# Nanobody variants against a RelE/ParE family toxin

The target was a type II toxin-antitoxin system RelE/ParE family toxin from Enterobacterales.

Target sequence: MAVYTTKLFDKKLKSEIFSDTYLCEIAHEVMNGRFEGDLGGGVIKKRIALNAGKSAGARTIIFFKLGSNLFFADGWKKNQVRKGVKEIQDDELAVYKDIAGDLLQLTVQQIAQLVKVKELREVKCNDCKD

Starting nanobody (VHH): QVQLVESGGGLVQPGGSLRLSCAASGFPFSSYAMTWVRQAPGKGPEWIAVITKSGHSANTDSTKGRFTISRDNAKNTLYLQMTSLKPEDTALYYCAKLFLPFFSFDYRGPGTQVTVSS

Predicted structure:
């Protein structure tokens, strides 16, 4: 199973995280069932830590089902959420679920095309050599 | 080749309404999420609304309740119904083909100008 980020996730959070190695750790946690919210339809909310020197964490939306690839799809810093306002509105969640359904069913060739046009970026995780 | 052609813009007074259209060709329109983005003079692009291939939609906060995105897959056409228009809605409006609703868009046409002025 491979790990990807979307262009949106990278724009919002790539410079705020420690490394792609950290994203791999988060991906493995999610693949082992460790996350803060299963929002349905393969849409997962996960808390992440930001770079050293940052006091607030962040949230990421991950698209994943058992046996699929994993996608870091969106995110925001915790301090960007107004008190008393939902982090994810109902109409936004419906959109996430629809897109997750599409992404989680992509073939290897379709993913390669999205990487080529830079809508997805592969996170090089497992250097396992079999 | 993807082609997107926006139309329906014009000059309108505050409080008025317009319906923008985006004619699409060169790709299977019904299989893609679509979005509207606007750009005011001297400002960066601002996404307005997105609609998925299944018809779920979301708007940016500034347009909720005033703008409605819709699609007609039989006509390969995307729409933006705009009501209660304000001077700050003055911008060049573009449609775009998207795979994901919140990433940077790559517009494909000249756009259509909306000017709200008394």
């Amino acid at each position: 199973m491979a790990v990807y980020t979307t262009k949106l996730f990278d724009k919002k959070l790539k410079s705020e995280i420690f490394s792609d190695t950290y994203l791999c750790e988060i991906a493995h946690e999610v693949m082992n069932g460790r996350f803060e919210g299963d929002l349905g339809g393969g849409v997962i909310k996960k808390r992440i830590a930001l770079n050293a020197g940052k006091s607030a964490g962040a949230r990421t939306i991950i698209f994943f089902k058992l046996g699929s690839n994993l996608f870091f799809a969106d995110g925001w810093k915790k301090n960007q959420v107004r008190k008393g306002v939902k982090e994810i509105q109902d109409d936004e969640l419906a959109v996430y679920k629809d897109i997750a359904g599409d992404l989680l069913q992509l073939t290897v060739q379709q993913i390669a095309q999205l990487v080529k046009v830079k809508e997805l970026r592969e996170v090089k995780c497992n250097d396992c050599k079999d | 080749q993807v082609q997107l052609v926006e139309s329906g813009g014009g000059l309108v007074q505050p409080g008025g309404s317009l319906r923008l259209s985006c004619a699409a060709s060169g790709f299977p329109f019904s299989s893609y999420a679509m979005t509207w983005v606007r750009q005011a003079p001297g400002k960066g692009p601002e996404w307005i609304a997105v609609i998925t291939k299944s018809g779920h939609s979301a708007n940016t906060d500034s347009t909720k309740g005033r703008f409605t995105i819709s699609r007609d897959n039989a006509k390969n056409t995307l729409y933006l119904q705009m009501t209660s228009l304000k001077p700050e809605d003055t911008a060049l409006y573009y449609c775009a083909k998207l795979f994901l609703p919140f990433f940077s868009f790559d517009y494909r046409g000249p756009g259509t100008q909306v000017t709200v002025s008394s």

The site was largely helical, combining the target's acidic D91, D98 and D102 with hydrophobic residues such as L8, V95, Y96, I99 and L114. In the binder's CDR2, T52, S54 and H56 hydrogen-bonded to target D98, and K53 formed a salt bridge with target D102. Framework K64 paired with target D91, while CDR3 residues F99, L100, F102 and F103 covered the hydrophobic surface.

All structures and binding effects described here were computed, not measured. Numbering is sequential along each chain. Each mutant was built on and compared with the reference, the best design up to that point.

## 1. S54R + F103S

Predicted affinity increased with S54R + F103S. Binder S54 had hydrogen-bonded to target D98, whereas the longer, positive arginine lay against it and formed a salt bridge with target D102. Binder S103 gave up most of the phenylalanine's contact with target L8. The new charge pair plausibly outweighed that loss, and this mutant became the reference.

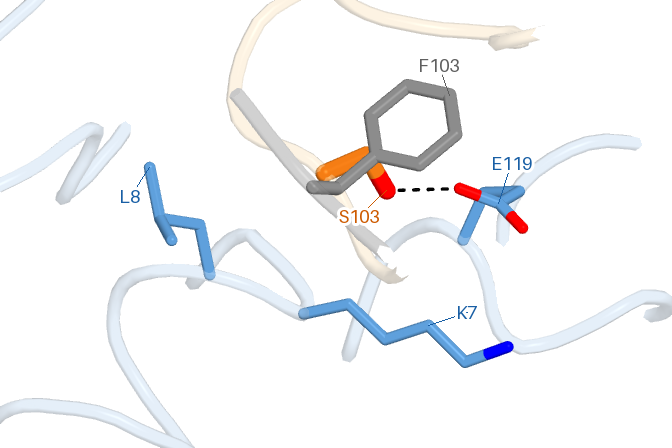
F103S near target K7, L8 and E119, with the old side chain gray, the new one orange and target residues blue. Each close-up shows one of several predicted models, with close polar atoms joined by dashes; the discussion ignores those that don't recur across predictions.

## 2. T52S + H56N

T52S + H56N was predicted to be deleterious. Both new residues still hydrogen-bonded to target D98, and the asparagine kept the histidine's packing partners. Serine, lacking threonine's methyl group, no longer rested on target V95, which may account for the decline.

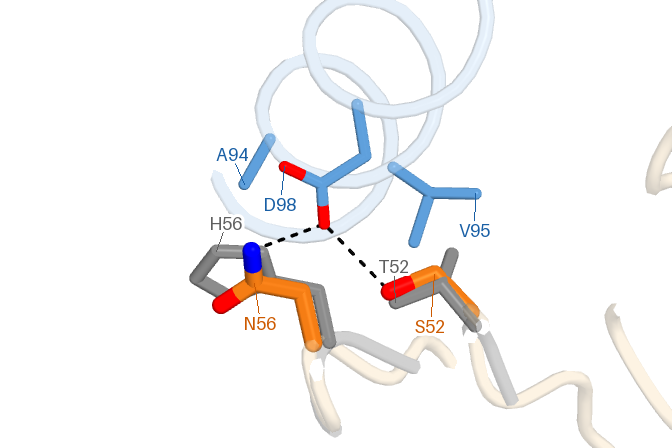
T52S and H56N beside target A94, V95 and D98.

## 3. S57T + F99P

S57T + F99P was expected to reduce affinity sharply. Binder F99 had packed against target L114, V117 and E119, but proline only grazed E119. Position 57 remained peripheral. The binder shifted, its F102 leaving target Y96 and its S104 gaining a hydrogen bond to target E119. Lost aromatic packing was the likeliest cause.

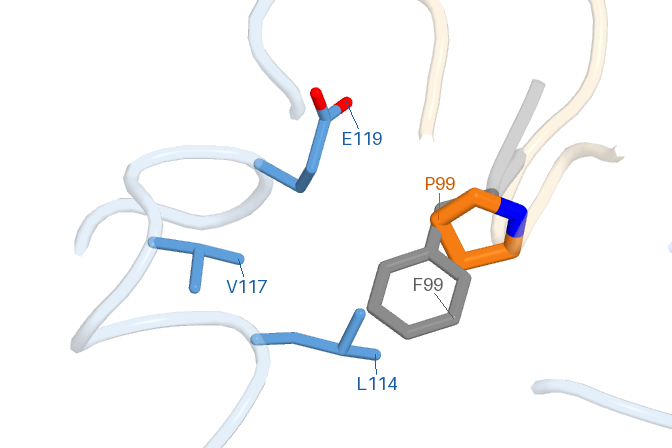
F99P with target L114, V117 and E119.

## 4. K53M + F99G

By the model, K53M + F99G was far less likely to bind. The mutant could not be placed reliably, so its contacts were unknown. Methionine removed the charge that had paired with target D102, and glycine removed the ring that had met target L114, V117 and E119. Either loss could have mattered.

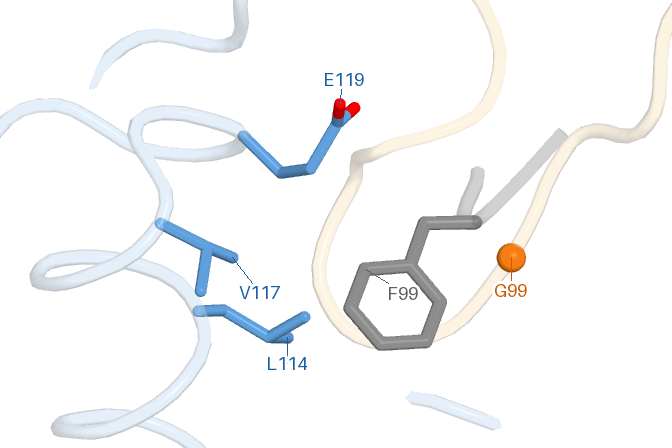
F99G overlaid on the reference pose, near target L114, V117 and E119.

## 5. A58D + S104G

Predicted affinity fell steeply with A58D + S104G, and no dependable binding geometry emerged. Binder A58 had sat against target D91 and E92, where another carboxylate would probably be repelled. Binder S104 had made only marginal contacts, although glycine there may have loosened CDR3.

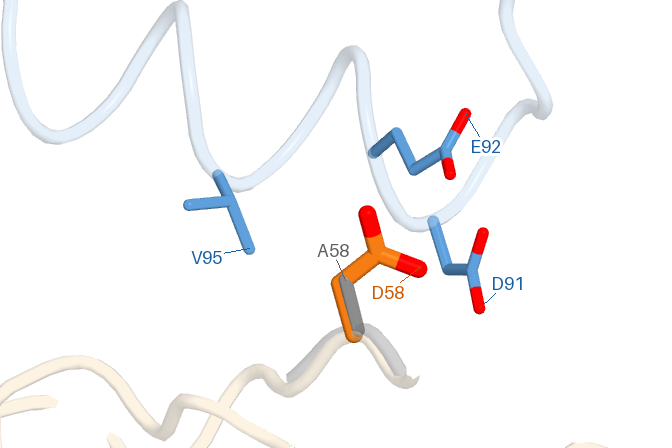
A58D superimposed on the reference pose, beside target D91, E92 and V95.

## 6. P28T + S103G

P28T + S103G was predicted to be beneficial, and both substitutions were carried forward. Position 28, in CDR1, had no persistent target contact before or after. Position 103 exchanged a faint contact with target L8 for one with target E119. Its neighbor S104 gained hydrogen bonds to E119, including through the backbone, suggesting that glycine let the loop settle more favorably.

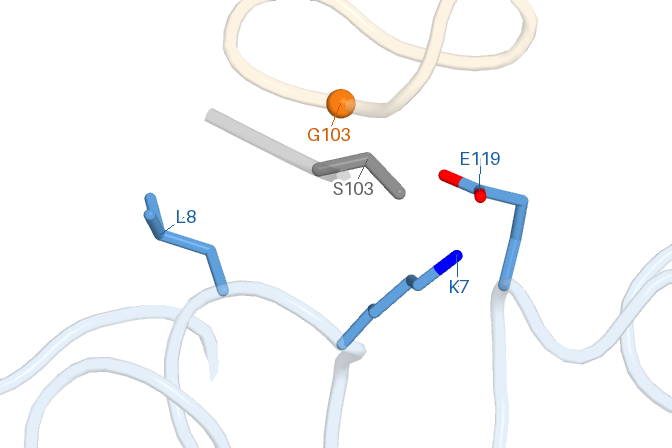
S103G with target K7, L8 and E119.

## 7. R54S + A58Y

R54S + A58Y was expected to reduce affinity greatly. Serine hydrogen-bonded to target D98 but lost the arginine's packing there and its salt bridge to target D102. Tyrosine contacted target D91 and E92, as alanine had, and binder F99 gained packing on target L114. The missing salt bridge offered the clearest explanation, though tyrosine's bulk may have contributed.

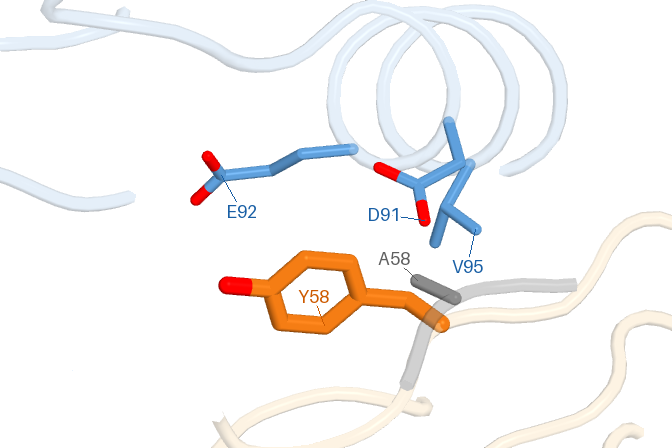
A58Y beside target D91, E92 and V95.

## 8. K53Q + N59E

The model made K53Q + N59E much less likely to bind. Glutamine replaced the salt bridge to target D102 with a hydrogen bond. Binder position 59 lost its backbone hydrogen bond to target D91, and neighboring A58 lost its packing on that residue. Both substitutions made the binder more negative, probably a poor match for this acidic surface.

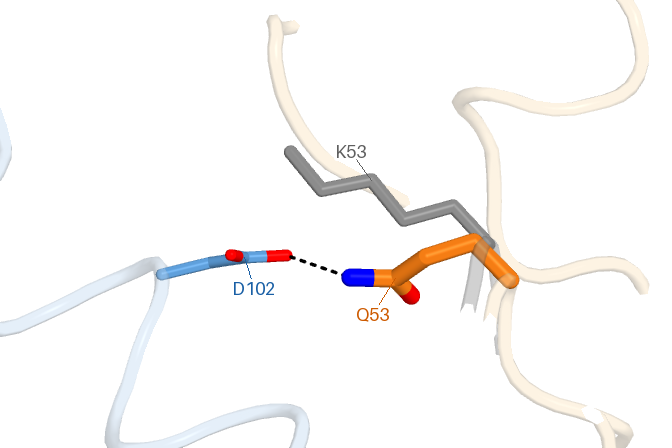
K53Q and target D102.

## 9. F102L + S104H

Predicted affinity decreased with F102L + S104H. Binder F102 had nestled against target L8, V95 and Y96, whereas leucine found no lasting contact. Histidine only brushed target E119, losing serine's hydrogen bonds to it and to target K7. Binder R54 and H56 also lost some contact with target D98, so the cost may have extended beyond CDR3.

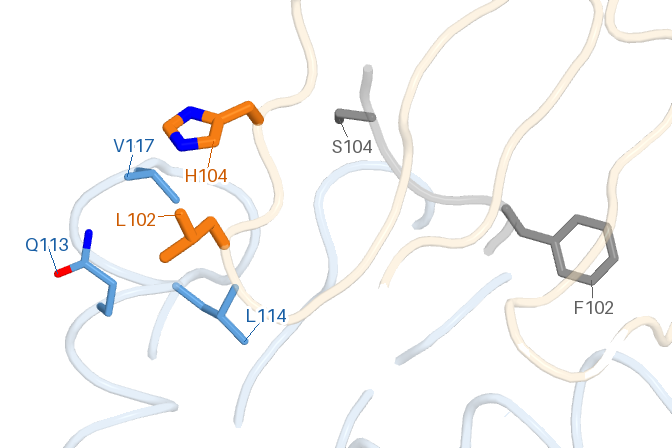
F102L and S104H near target Q113, L114 and V117, with the reference binder laid onto the new pose.

## 10. R54S + S57T

R54S + S57T was predicted to be strongly deleterious. Serine at 54 again hydrogen-bonded to target D98 without reaching target D102. Threonine at 57 stayed at the fringe of target D91 and V95, which pointed to removal of the arginine as the main cost.

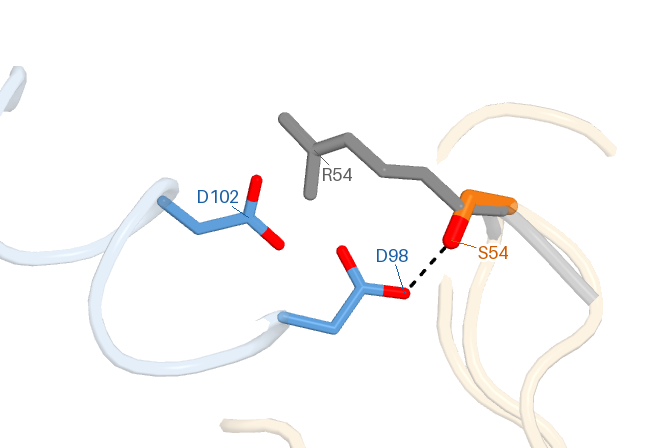
R54S with target D98 and D102.

## 11. R54H + S57K

R54H + S57K was expected to reduce affinity. Histidine kept packing and hydrogen bonding with target D98 but lacked the salt bridge to target D102, and binder H56 stopped packing on D98. Lysine at 57 scarcely met the target, so its charge apparently could not stand in for the arginine's.

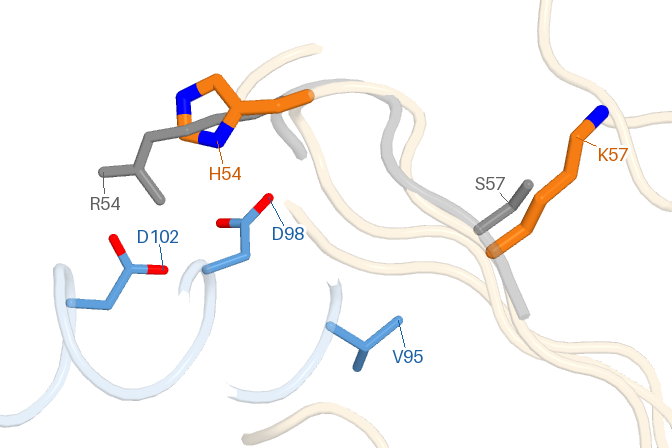
R54H and S57K near target V95, D98 and D102.

## 12. A58Y + S104Y

A large decrease in predicted affinity followed A58Y + S104Y. Binder Y58 kept alanine's partners, target D91 and E92. Binder Y104 lay against target K7, K118 and E119 and retained the backbone hydrogen bond, but lost serine's other hydrogen bonds to K7 and E119. Added bulk seemed a poor exchange for these polar contacts.

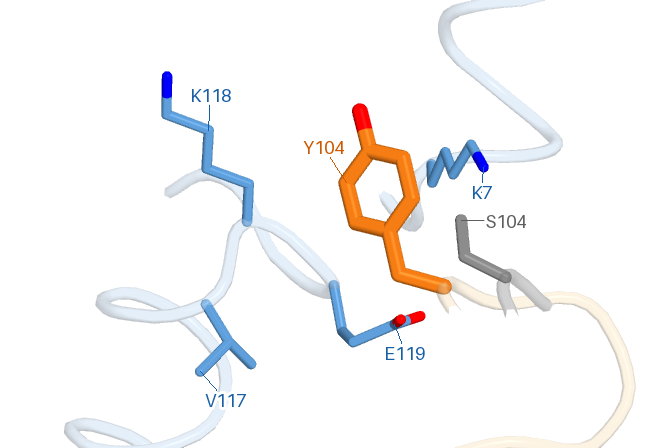
S104Y among target K7, V117, K118 and E119.

## 13. R54K + P101I

R54K + P101I was less likely to bind, by the model. Lysine still packed on target D98 but, despite its charge, formed no salt bridge to target D102. Isoleucine contacted target I99 as proline had. Elsewhere, binder K64 switched from target D91 to E92, binder F99 gained target L114, and binder S104 lost its bond to target K7. Arginine's reach or proline's rigidity may have been missed.

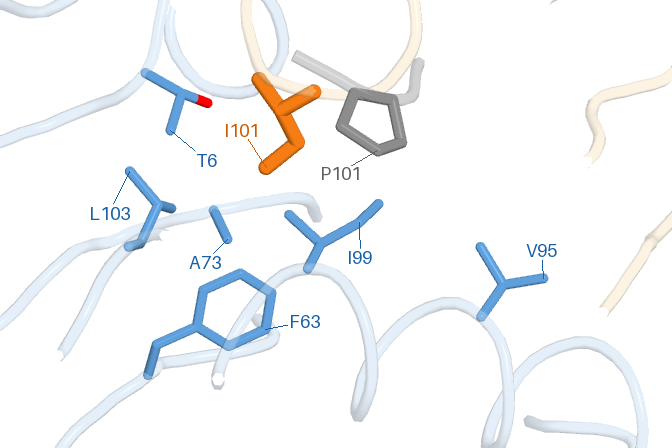
P101I with target T6, F63, A73, V95, I99 and L103.

## 14. A58L + F105E

A58L + F105E was expected to enhance affinity, and this mutant became the reference. Leucine preserved alanine's packing on target D91 and E92 and extended it to target V95. Neither residue at binder position 105 engaged the target consistently. The added hydrophobic contact was a plausible cause, although the substitutions were not tested separately.

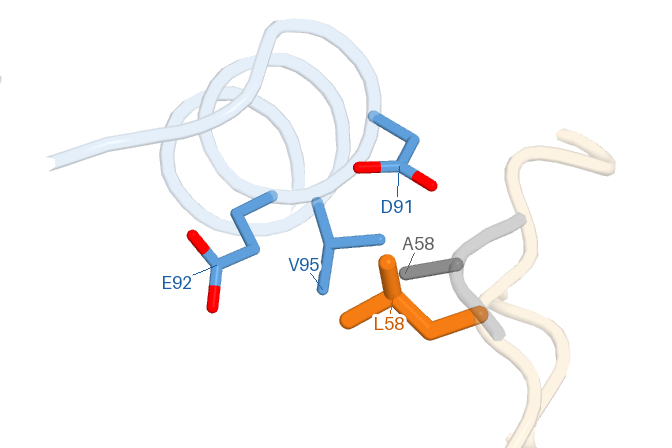
A58L beside target D91, E92 and V95.

## 15. H56F + P101L

Predicted affinity dropped sharply with H56F + P101L. Phenylalanine lay against target A94, V95 and D98 but could not supply histidine's hydrogen bond to D98. Leucine touched target V95 as well as I99, while binder F102 lost target I99 and binder L100 gained target L114 and L120. The new nonpolar contacts apparently did not repay these losses.

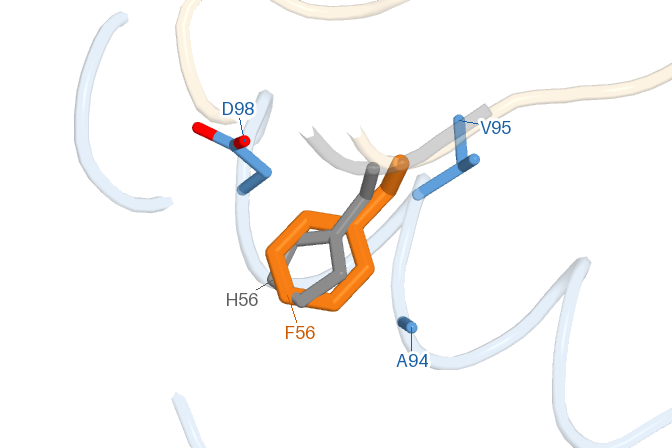
H56F with target A94, V95 and D98.

## 16. H56K + F99M

H56K + F99M was predicted to be deleterious. Lysine packed on target A94, V95 and D98 without a hydrogen bond or salt bridge to D98. Methionine kept contact with target E119 but lost target V117. Either loss may have outweighed the contacts that binder L100 gained with target L114 and L120.

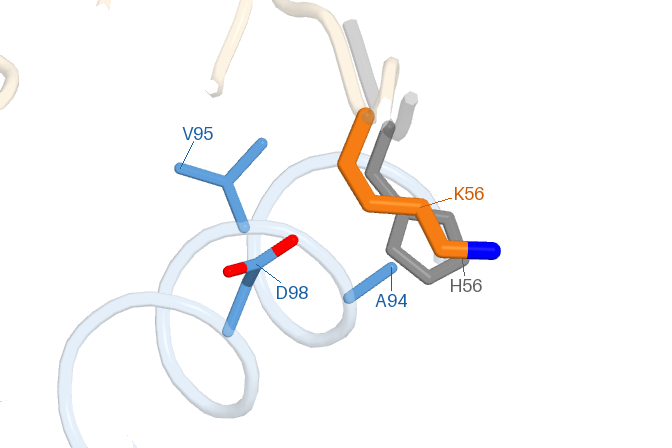
H56K near target A94, V95 and D98.

## Final design and target preferences

Mutant 14 was the best design overall, with a confidently modelled interface and a far better binding prediction than the start. It carried P28T + S54R + A58L + F103G + F105E.

Final sequence: QVQLVESGGGLVQPGGSLRLSCAASGFTFSSYAMTWVRQAPGKGPEWIAVITKRGHSLNTDSTKGRFTISRDNAKNTLYLQMTSLKPEDTALYYCAKLFLPFGSEDYRGPGTQVTVSS

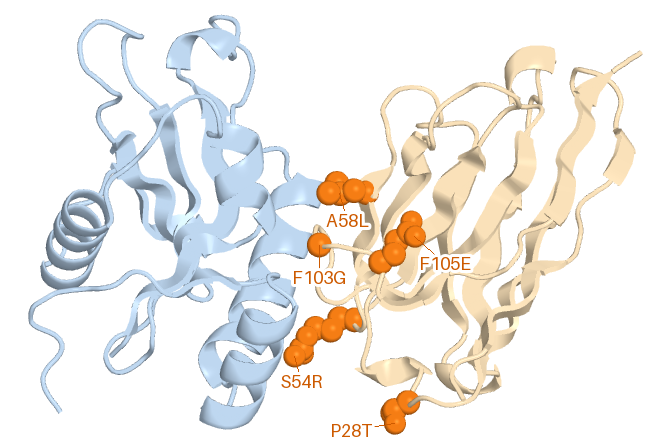
The final complex, with the target pale blue, the binder pale orange and side chains that differ from the start as orange spheres.

Because substitutions came in pairs, preferences at single positions remain inferences. Along the target's acidic helix, the predictions favored binder K53 and R54 paired with target D102, binder T52 and H56 hydrogen-bonded to target D98, and framework K64 paired with target D91. A medium-sized aliphatic residue at binder position 58 reached target V95.

In CDR3, they favored aromatic F99 against target V117 and E119, P101 against target I99, and aromatic F102 against target L8, V95, Y96 and I99. Glycine suited binder position 103, next to a small, polar S104 bonded to target K7 and E119. The predictions argued against removing the positive charges at binder positions 53 and 54, placing acids at 58 or 59, replacing the rings at 99 and 102, and trading hydrogen bonds at 56 or 104 for bulk.